Target, a ParB/Sulfiredoxin domain-containing protein: MPYCLLPPTDLIPTEEVDARHVLELEDQIARAEYWKVPITAHKDALFIMDGHHRLAVAKRLQLKALPVVLLDYESVRVEAWRLGETITPEAIFAMARSGRKFPAKTTRHFFAAPLPECAIPLNDLRRATPP

Starting nanobody, numbered sequentially along its chain: EVQLVESGGGVVQPGGSLRLSCAASGFTGDFIVAYWYRQAAGIERELIASIALNGDAFYVDSVKGRFTISRDNSENTMYLQMNSLRAEDTGLYYCARFYLSDDSSGTKLRYWGQGTLVTVSS

Co-folded model of the target and the binder:
Amino acid sequence: MPYCLLPPTDLIPTEEVDARHVLELEDQIARAEYWKVPITAHKDALFIMDGHHRLAVAKRLQLKALPVVLLDYESVRVEAWRLGETITPEAIFAMARSGRKFPAKTTRHFFAAPLPECAIPLNDLRRATPP
Amino acid sequence: EVQLVESGGGVVQPGGSLRLSCAASGFTGDFIVAYWYRQAAGIERELIASIALNGDAFYVDSVKGRFTISRDNSENTMYLQMNSLRAEDTGLYYCARFYLSDDSSGTKLRYWGQGTLVTVSS
Repeated sequence: MPYCLLPPTDLIPTEEVDARHVLELEDQIARAEYWKVPITAHKDALFIMDGHHRLAVAKRLQLKALPVVLLDYESVRVEAWRLGETITPEAIFAMARSGRKFPAKTTRHFFAAPLPECAIPLNDLRRATPP
Repeated sequence: EVQLVESGGGVVQPGGSLRLSCAASGFTGDFIVAYWYRQAAGIERELIASIALNGDAFYVDSVKGRFTISRDNSENTMYLQMNSLRAEDTGLYYCARFYLSDDSSGTKLRYWGQGTLVTVSS
């Protein structure tokens, strides 16, 4: 599954993040000095499917680009995390258009195949000019 | 060539306050994110706070509400204001900085000083 490089500002978060998780993830990424896991986003609407905390880290680290796998709901299934809630792709599109966000851990996406690992040096992502 | 110098540590009673400083010199760019770590005797160095260039700060739960990280970009200095100190806050405090070199051969993501000792005496 190929990835492309996109500026963090192109991606639309639709969920709140947990500050402690962002801090822990930032420490892990900074210590590794490499970006290892691409973010998944909708191919047309550019909202995040998985990677809200990684986007927050990328912005804090002032990265110019990050790896993104672009997908659609023909190959991806989504459910609510919480019992008794219903989440549809249409609800996520609406949230993305509104600029508001679900609480953390609202949407849960299932991908048909494992995402590729990448090992992109953070310095390259700091310097990158996305196409 | 980058040097980080922590200062402001000392001995304080429980409930007291200290302000740590971390000054940087010898670098050719701006730091992007700055960190405070602490190390108690016999324990791994732990991250306690970070601050991004835009001023957004995050804290671990054990210090949230008591410690405040801040930065002064004009002086290339960051600070840790520590209030309501407890015995478990005793340790060696290090600053570190995320700094991306313009040099394509690698990244210098962190520099460490000698640390500054904080002792909270019971």

All structures and binding effects described here, however plausible, are predictions rather than measurements.

## Positions 56 and 110

Problem: The starting binder has no reliable placement on the target, so its contacts are unknown. What happens with D56E in CDR2 and R110E in CDR3?

Solution: This candidate ranks worse, and the start remains the reference. Its placement is also uncertain, and neither substitution can be blamed individually.

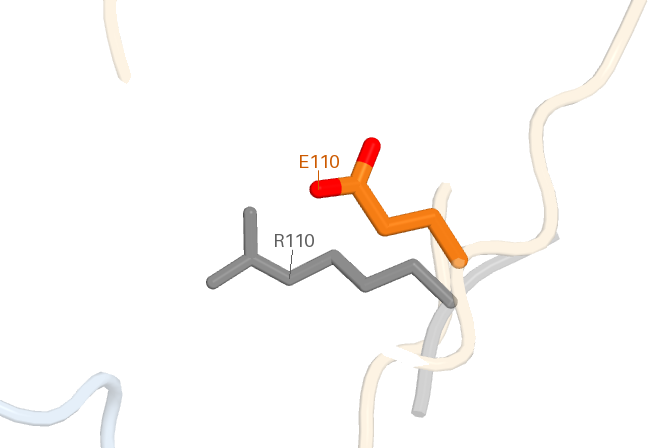
R110E, with the old side chain gray and the new one orange; target residues, blue in these close-ups, are too distant to appear here. Only one of the repeated predictions is pictured each time, with dashes for its possible hydrogen bonds; the text goes by what most predictions agree on, which may be fewer bonds.

## Position 53

Problem: The binder's Leu53, in CDR2, has no assignable partner. How does L53Y fare?

Solution: It is expected to hurt. Tyrosine adds an aromatic ring and a hydroxyl, but without a dependable model of the complex, the cause stays open.

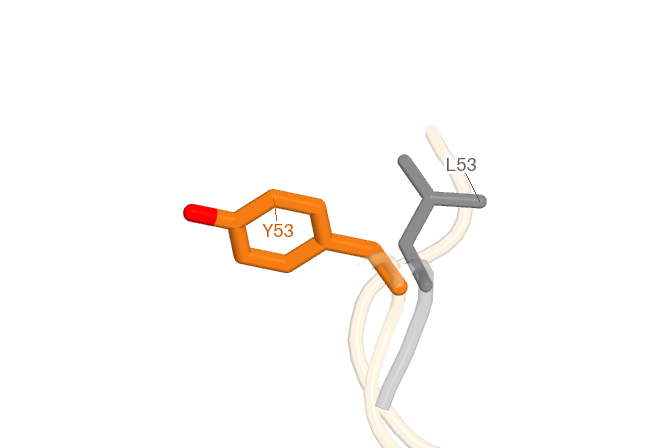
L53Y, with no target residue near enough to draw.

## Position 110

Problem: With the contacts of the binder's Arg110 undefined, what does R110F do?

Solution: The candidate is a poorer predicted binder than the start. Trading a positive charge for a hydrophobic ring leaves the binding geometry unresolved.

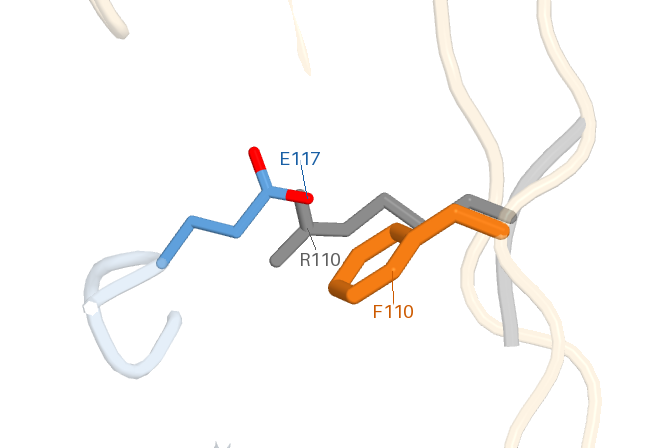
R110F, shown with the target's Glu117.

## Position 32

Problem: The binder's Ile32, in CDR1, likewise lacks trustworthy contacts. What follows from making it polar with I32N?

Solution: The substitution is predicted to be harmful, so the reference stands. No reliable interface emerges to explain why.

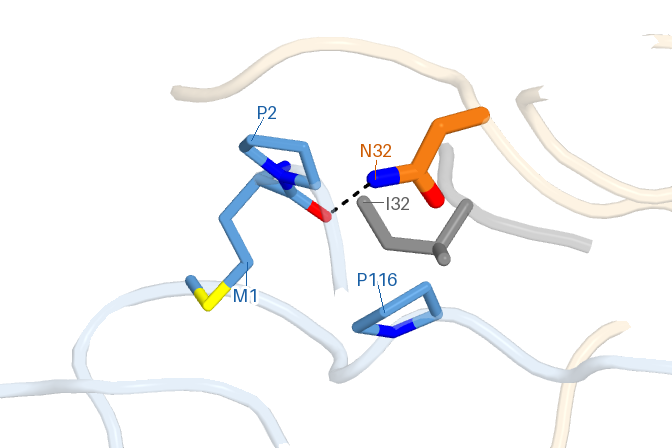
I32N, shown with the target's Met1, Pro2 and Pro116.

## Position 58

Problem: What does F58L do in CDR2, where the binder's Phe58 has no established partners?

Solution: It is expected to enhance affinity greatly, and this candidate becomes the reference. The binder now takes a definite position, with Leu58 against the target's Ala19, Val22, Leu23 and Arg60. This largely hydrophobic, helical patch probably accommodates a branched aliphatic side chain more readily than a broad, rigid ring.

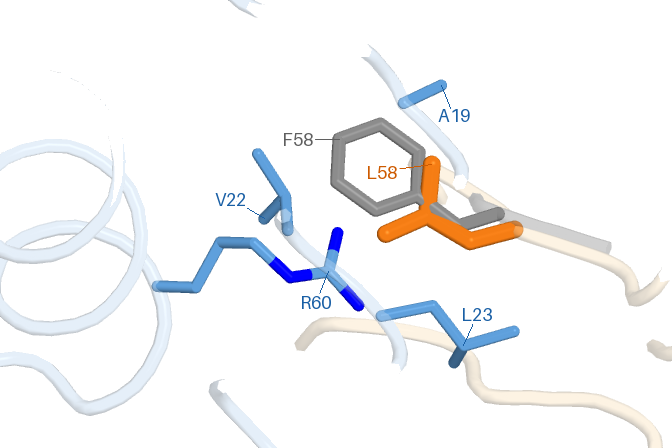
F58L among the target's Ala19, Val22, Leu23 and Arg60.

## Position 108

Problem: Lys108 in the binder's CDR3 only grazes the target's Glu33. How does the charge reversal K108E compare?

Solution: It ranks far worse and is dropped. Glu108 brushes the target's Glu33 and Leu122, while the binder's Ile32 gains contact with the target's Arg126. These modest changes do not explain so large a loss, though repulsion from Glu33 may contribute.

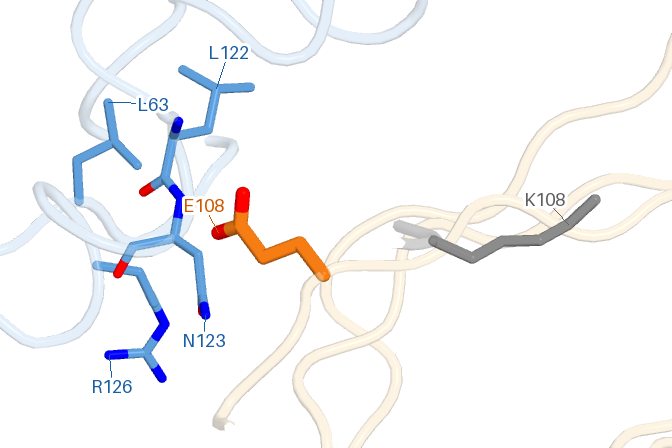
K108E, shown with the target's Leu63, Leu122, Asn123 and Arg126.

## Position 50

Problem: The binder's Ser50, in CDR2, hydrogen-bonds to the target's Glu26 and Arg60. What is the effect of S50D?

Solution: Affinity is expected to fall sharply, so serine stays. The binder can no longer be placed with confidence. Aspartate might attract Arg60, but it probably forces a larger, negatively charged group against Glu26.

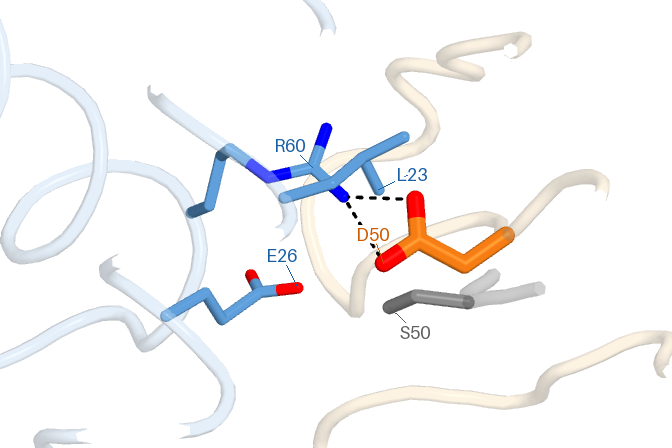
S50D beside the target's Leu23, Glu26 and Arg60.

## Position 58 again

Problem: The binder's Leu58 rests on the target's Ala19, Val22, Leu23 and Arg60. What does switching isomers with L58I do?

Solution: It is predicted to be harmless but offers no gain, so leucine is retained. Ile58 meets the same residues, and the binder's Val33 picks up the target's Leu61. The patch seems to accept either branching pattern at this size.

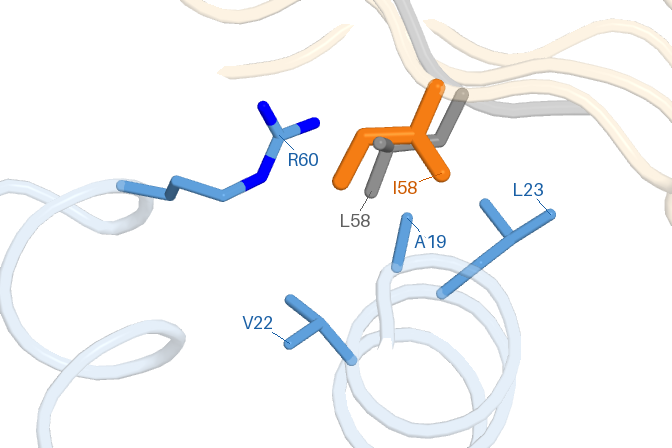
L58I among the target's Ala19, Val22, Leu23 and Arg60.

## Positions 50 and 103

Problem: The binder's Ser50 bonds to the target's Glu26 and Arg60, and CDR3's Asp103 makes a backbone hydrogen bond to the target's Arg127. How do S50T and D103Q fare together?

Solution: The pair is expected to hurt and is not kept. Thr50 preserves serine's bonds and, along with the binder's Val60, reaches the target's Leu23. However, Gln103 finds no steady partner, and the binder's Val33 leaves Glu26. Either threonine's added bulk or the lost CDR3 bond could be responsible.

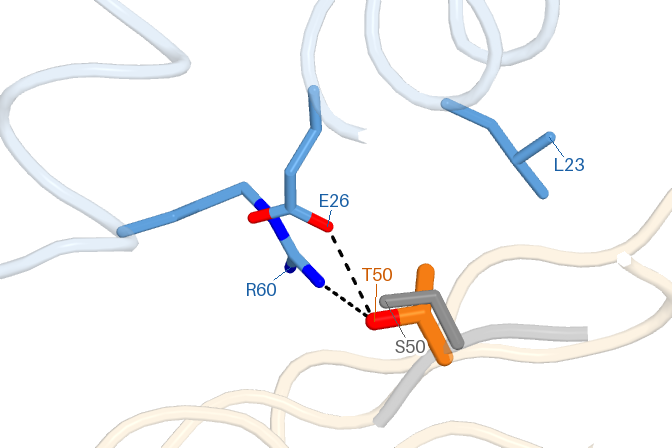
S50T beside the target's Leu23, Glu26 and Arg60.

## Position 35

Problem: Tyr35 in the binder's CDR1 lies against the target's Glu26. What comes of Y35K?

Solution: The candidate ranks about level with the reference, which keeps tyrosine. Lys35 forms salt bridges with the target's Glu26 and Asp27, and the binder's Val33 meets the target's Leu61. The charge pairing may merely offset the lost ring packing and the cost of stripping water from charged groups.

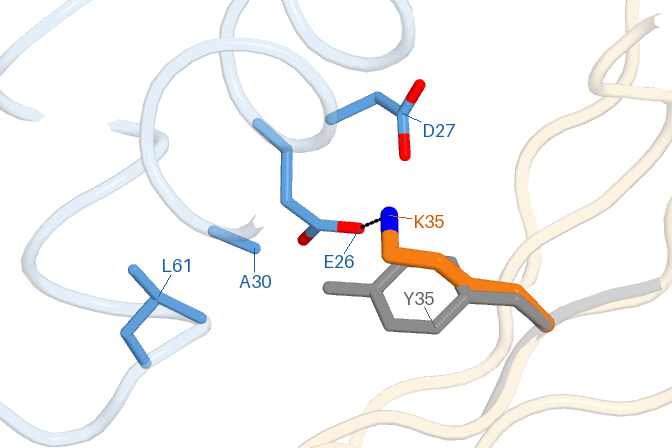
Y35K with the target's Glu26, Asp27, Ala30 and Leu61.

## Positions 102 and 106

Problem: In the binder's CDR3, Asp102 forms a salt bridge with the target's Arg126, and Gly106 skims the target's Asn123. What do D102V and G106P do together?

Solution: They give a better predicted binder, and both join F58L in the reference. Val102 leans on Arg126, Pro106 has no consistent target contact, and the binder's Val33 gains the target's Leu61. Nonpolar packing or a loop stiffened by proline could explain the gain, but the two cannot be separated.

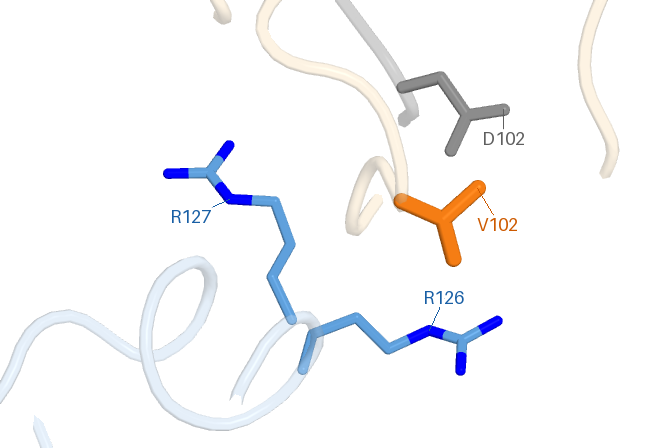
D102V with the target's Arg126 and Arg127.

## Position 110 again

Problem: The binder's Arg110 now forms a salt bridge with the target's Asp27 while lying against the target's positively charged Arg31. How does R110F fare here?

Solution: This time it is predicted to be helpful and is carried forward. Phe110 covers the target's Ala30, Arg31 and Glu33, with a backbone hydrogen bond to Glu33. Elsewhere, the binder's Ile32 reaches the target's Gln62, and its Ser101 and Asp103 gain backbone bonds to the target's Arg126. The binder also loses Asp56's salt bridge to Arg60, Leu100's packing on Leu122 and Val102's on Arg126.

Broader packing and relief of charge repulsion probably outweigh these losses. Since R110F ranks worse in the starting binder, its benefit seems to depend on the substitutions already adopted.

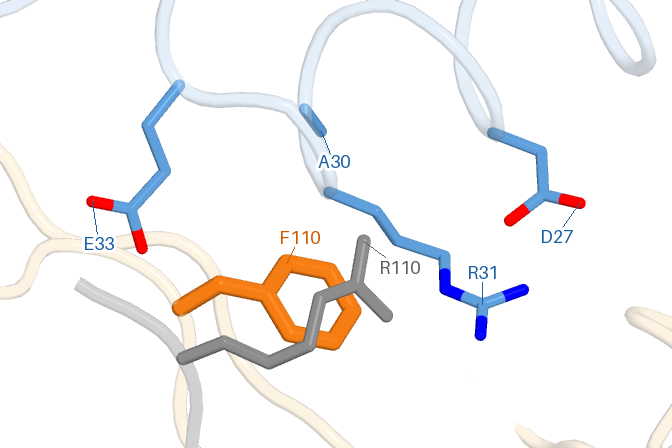
R110F with the target's Asp27, Ala30, Arg31 and Glu33.

## Position 53 again

Problem: The binder's Leu53 makes only glancing contact with the target's Gln62. What does shortening it with L53V do?

Solution: Predicted affinity is essentially unchanged, and leucine stays. Val53 sits against Gln62, and the binder's Asp56 regains its salt bridge to the target's Arg60, but its Asp103 loses the bond to Arg126. These shifts may cancel out.

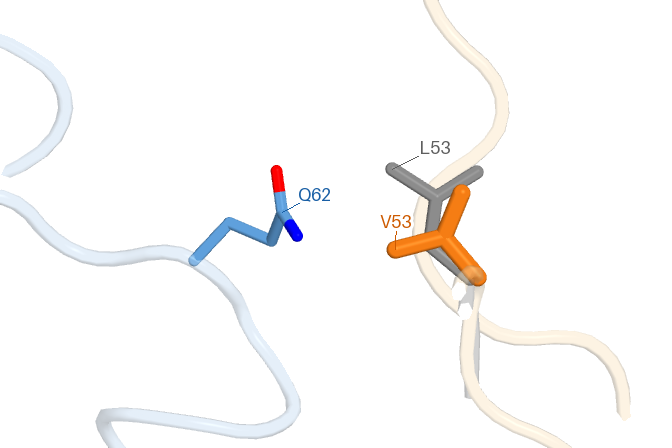
L53V beside the target's Gln62.

## Positions 51 and 58

Problem: In the binder's CDR2, Ile51 just reaches the target's Arg60, while Leu58 nestles against Val22, Leu23 and Arg60. What happens with I51M and L58W?

Solution: The candidate ranks far worse and is set aside. It has no dependable binding geometry. Tryptophan is probably too bulky, which fits the result with phenylalanine here, although Met51 may share the blame.

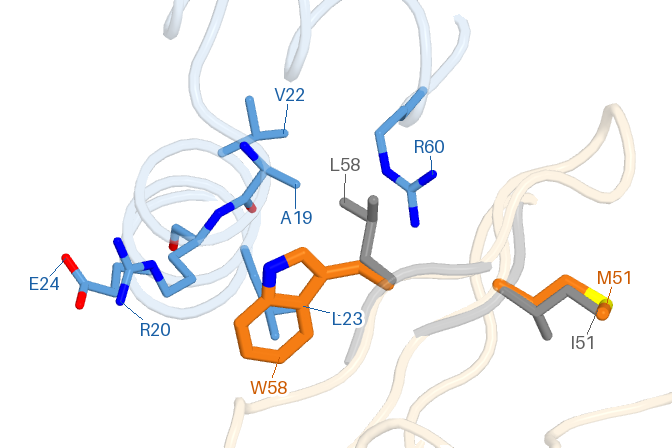
L58W and I51M with the target's Ala19, Arg20, Val22, Leu23, Glu24 and Arg60.

## Positions 32 and 110

Problem: The binder's Ile32 touches the target's Leu61 and Gln62, and its Phe110 engages Ala30, Arg31 and Glu33. How do I32P and F110R compare with the reference?

Solution: Together they are expected to reduce affinity. Pro32 keeps isoleucine's partners, while Arg110 again pairs with the target's Asp27 and sits close to Arg31. The binder gains packing through Val33, Leu58 and Leu100, but loses Tyr35's hydrogen bond to Glu26, Tyr37's contact with Arg31 and Ser101's bond to Arg126. Renewed repulsion is a plausible cause, though proline may also distort CDR1.

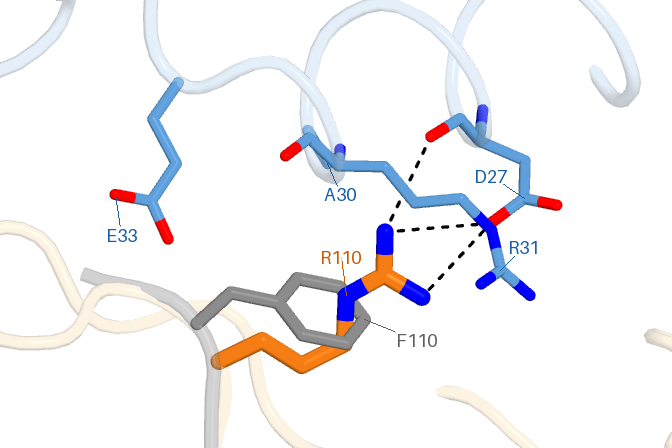
F110R with the target's Asp27, Ala30, Arg31 and Glu33.

## What the predictions favor

The best design carries F58L, D102V, G106P and R110F, has a confidently modelled interface, and ranks far better than the start: EVQLVESGGGVVQPGGSLRLSCAASGFTGDFIVAYWYRQAAGIERELIASIALNGDALYVDSVKGRFTISRDNSENTMYLQMNSLRAEDTGLYYCARFYLSVDSSPTKLFYWGQGTLVTVSS

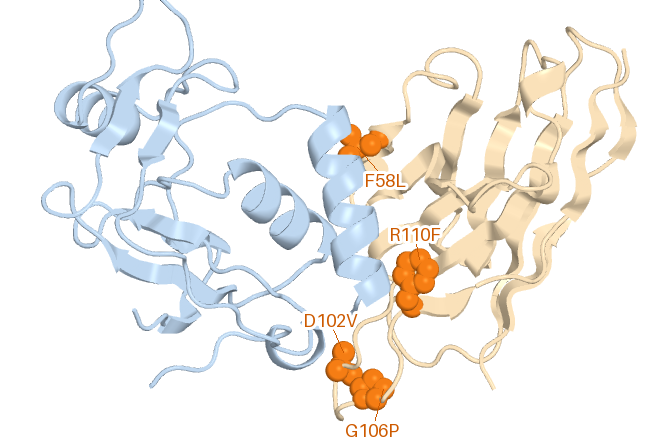
The final complex, with the target pale blue, the binder pale orange and side chains that differ from the start as orange spheres.

The predictions favor leucine or isoleucine at binder position 58, against the target's Val22, Leu23 and Arg60, and a small, neutral serine at 50, bridging Glu26 and Arg60. With the other retained substitutions present, phenylalanine at 110 suits the surface around the target's Arg31. Val102 and Pro106 are favored as a pair. Position 35 accepts tyrosine or lysine, and 53 leucine or valine.

In the final model, the binder's Ile32, Val33, Phe98, Leu100 and Leu109 add nonpolar packing around the target's Leu61, Leu63 and Leu122. The framework also takes part: Tyr37, Leu47 and Trp112 line the target helix from Leu23 to Arg31, and Asp61 pairs with the target's Arg20.

The predictions most strongly disfavor aromatic bulk at binder position 58, aspartate at 50 and glutamate at 108. They also caution against choosing a residue for its salt bridge alone, especially where a like charge lies nearby.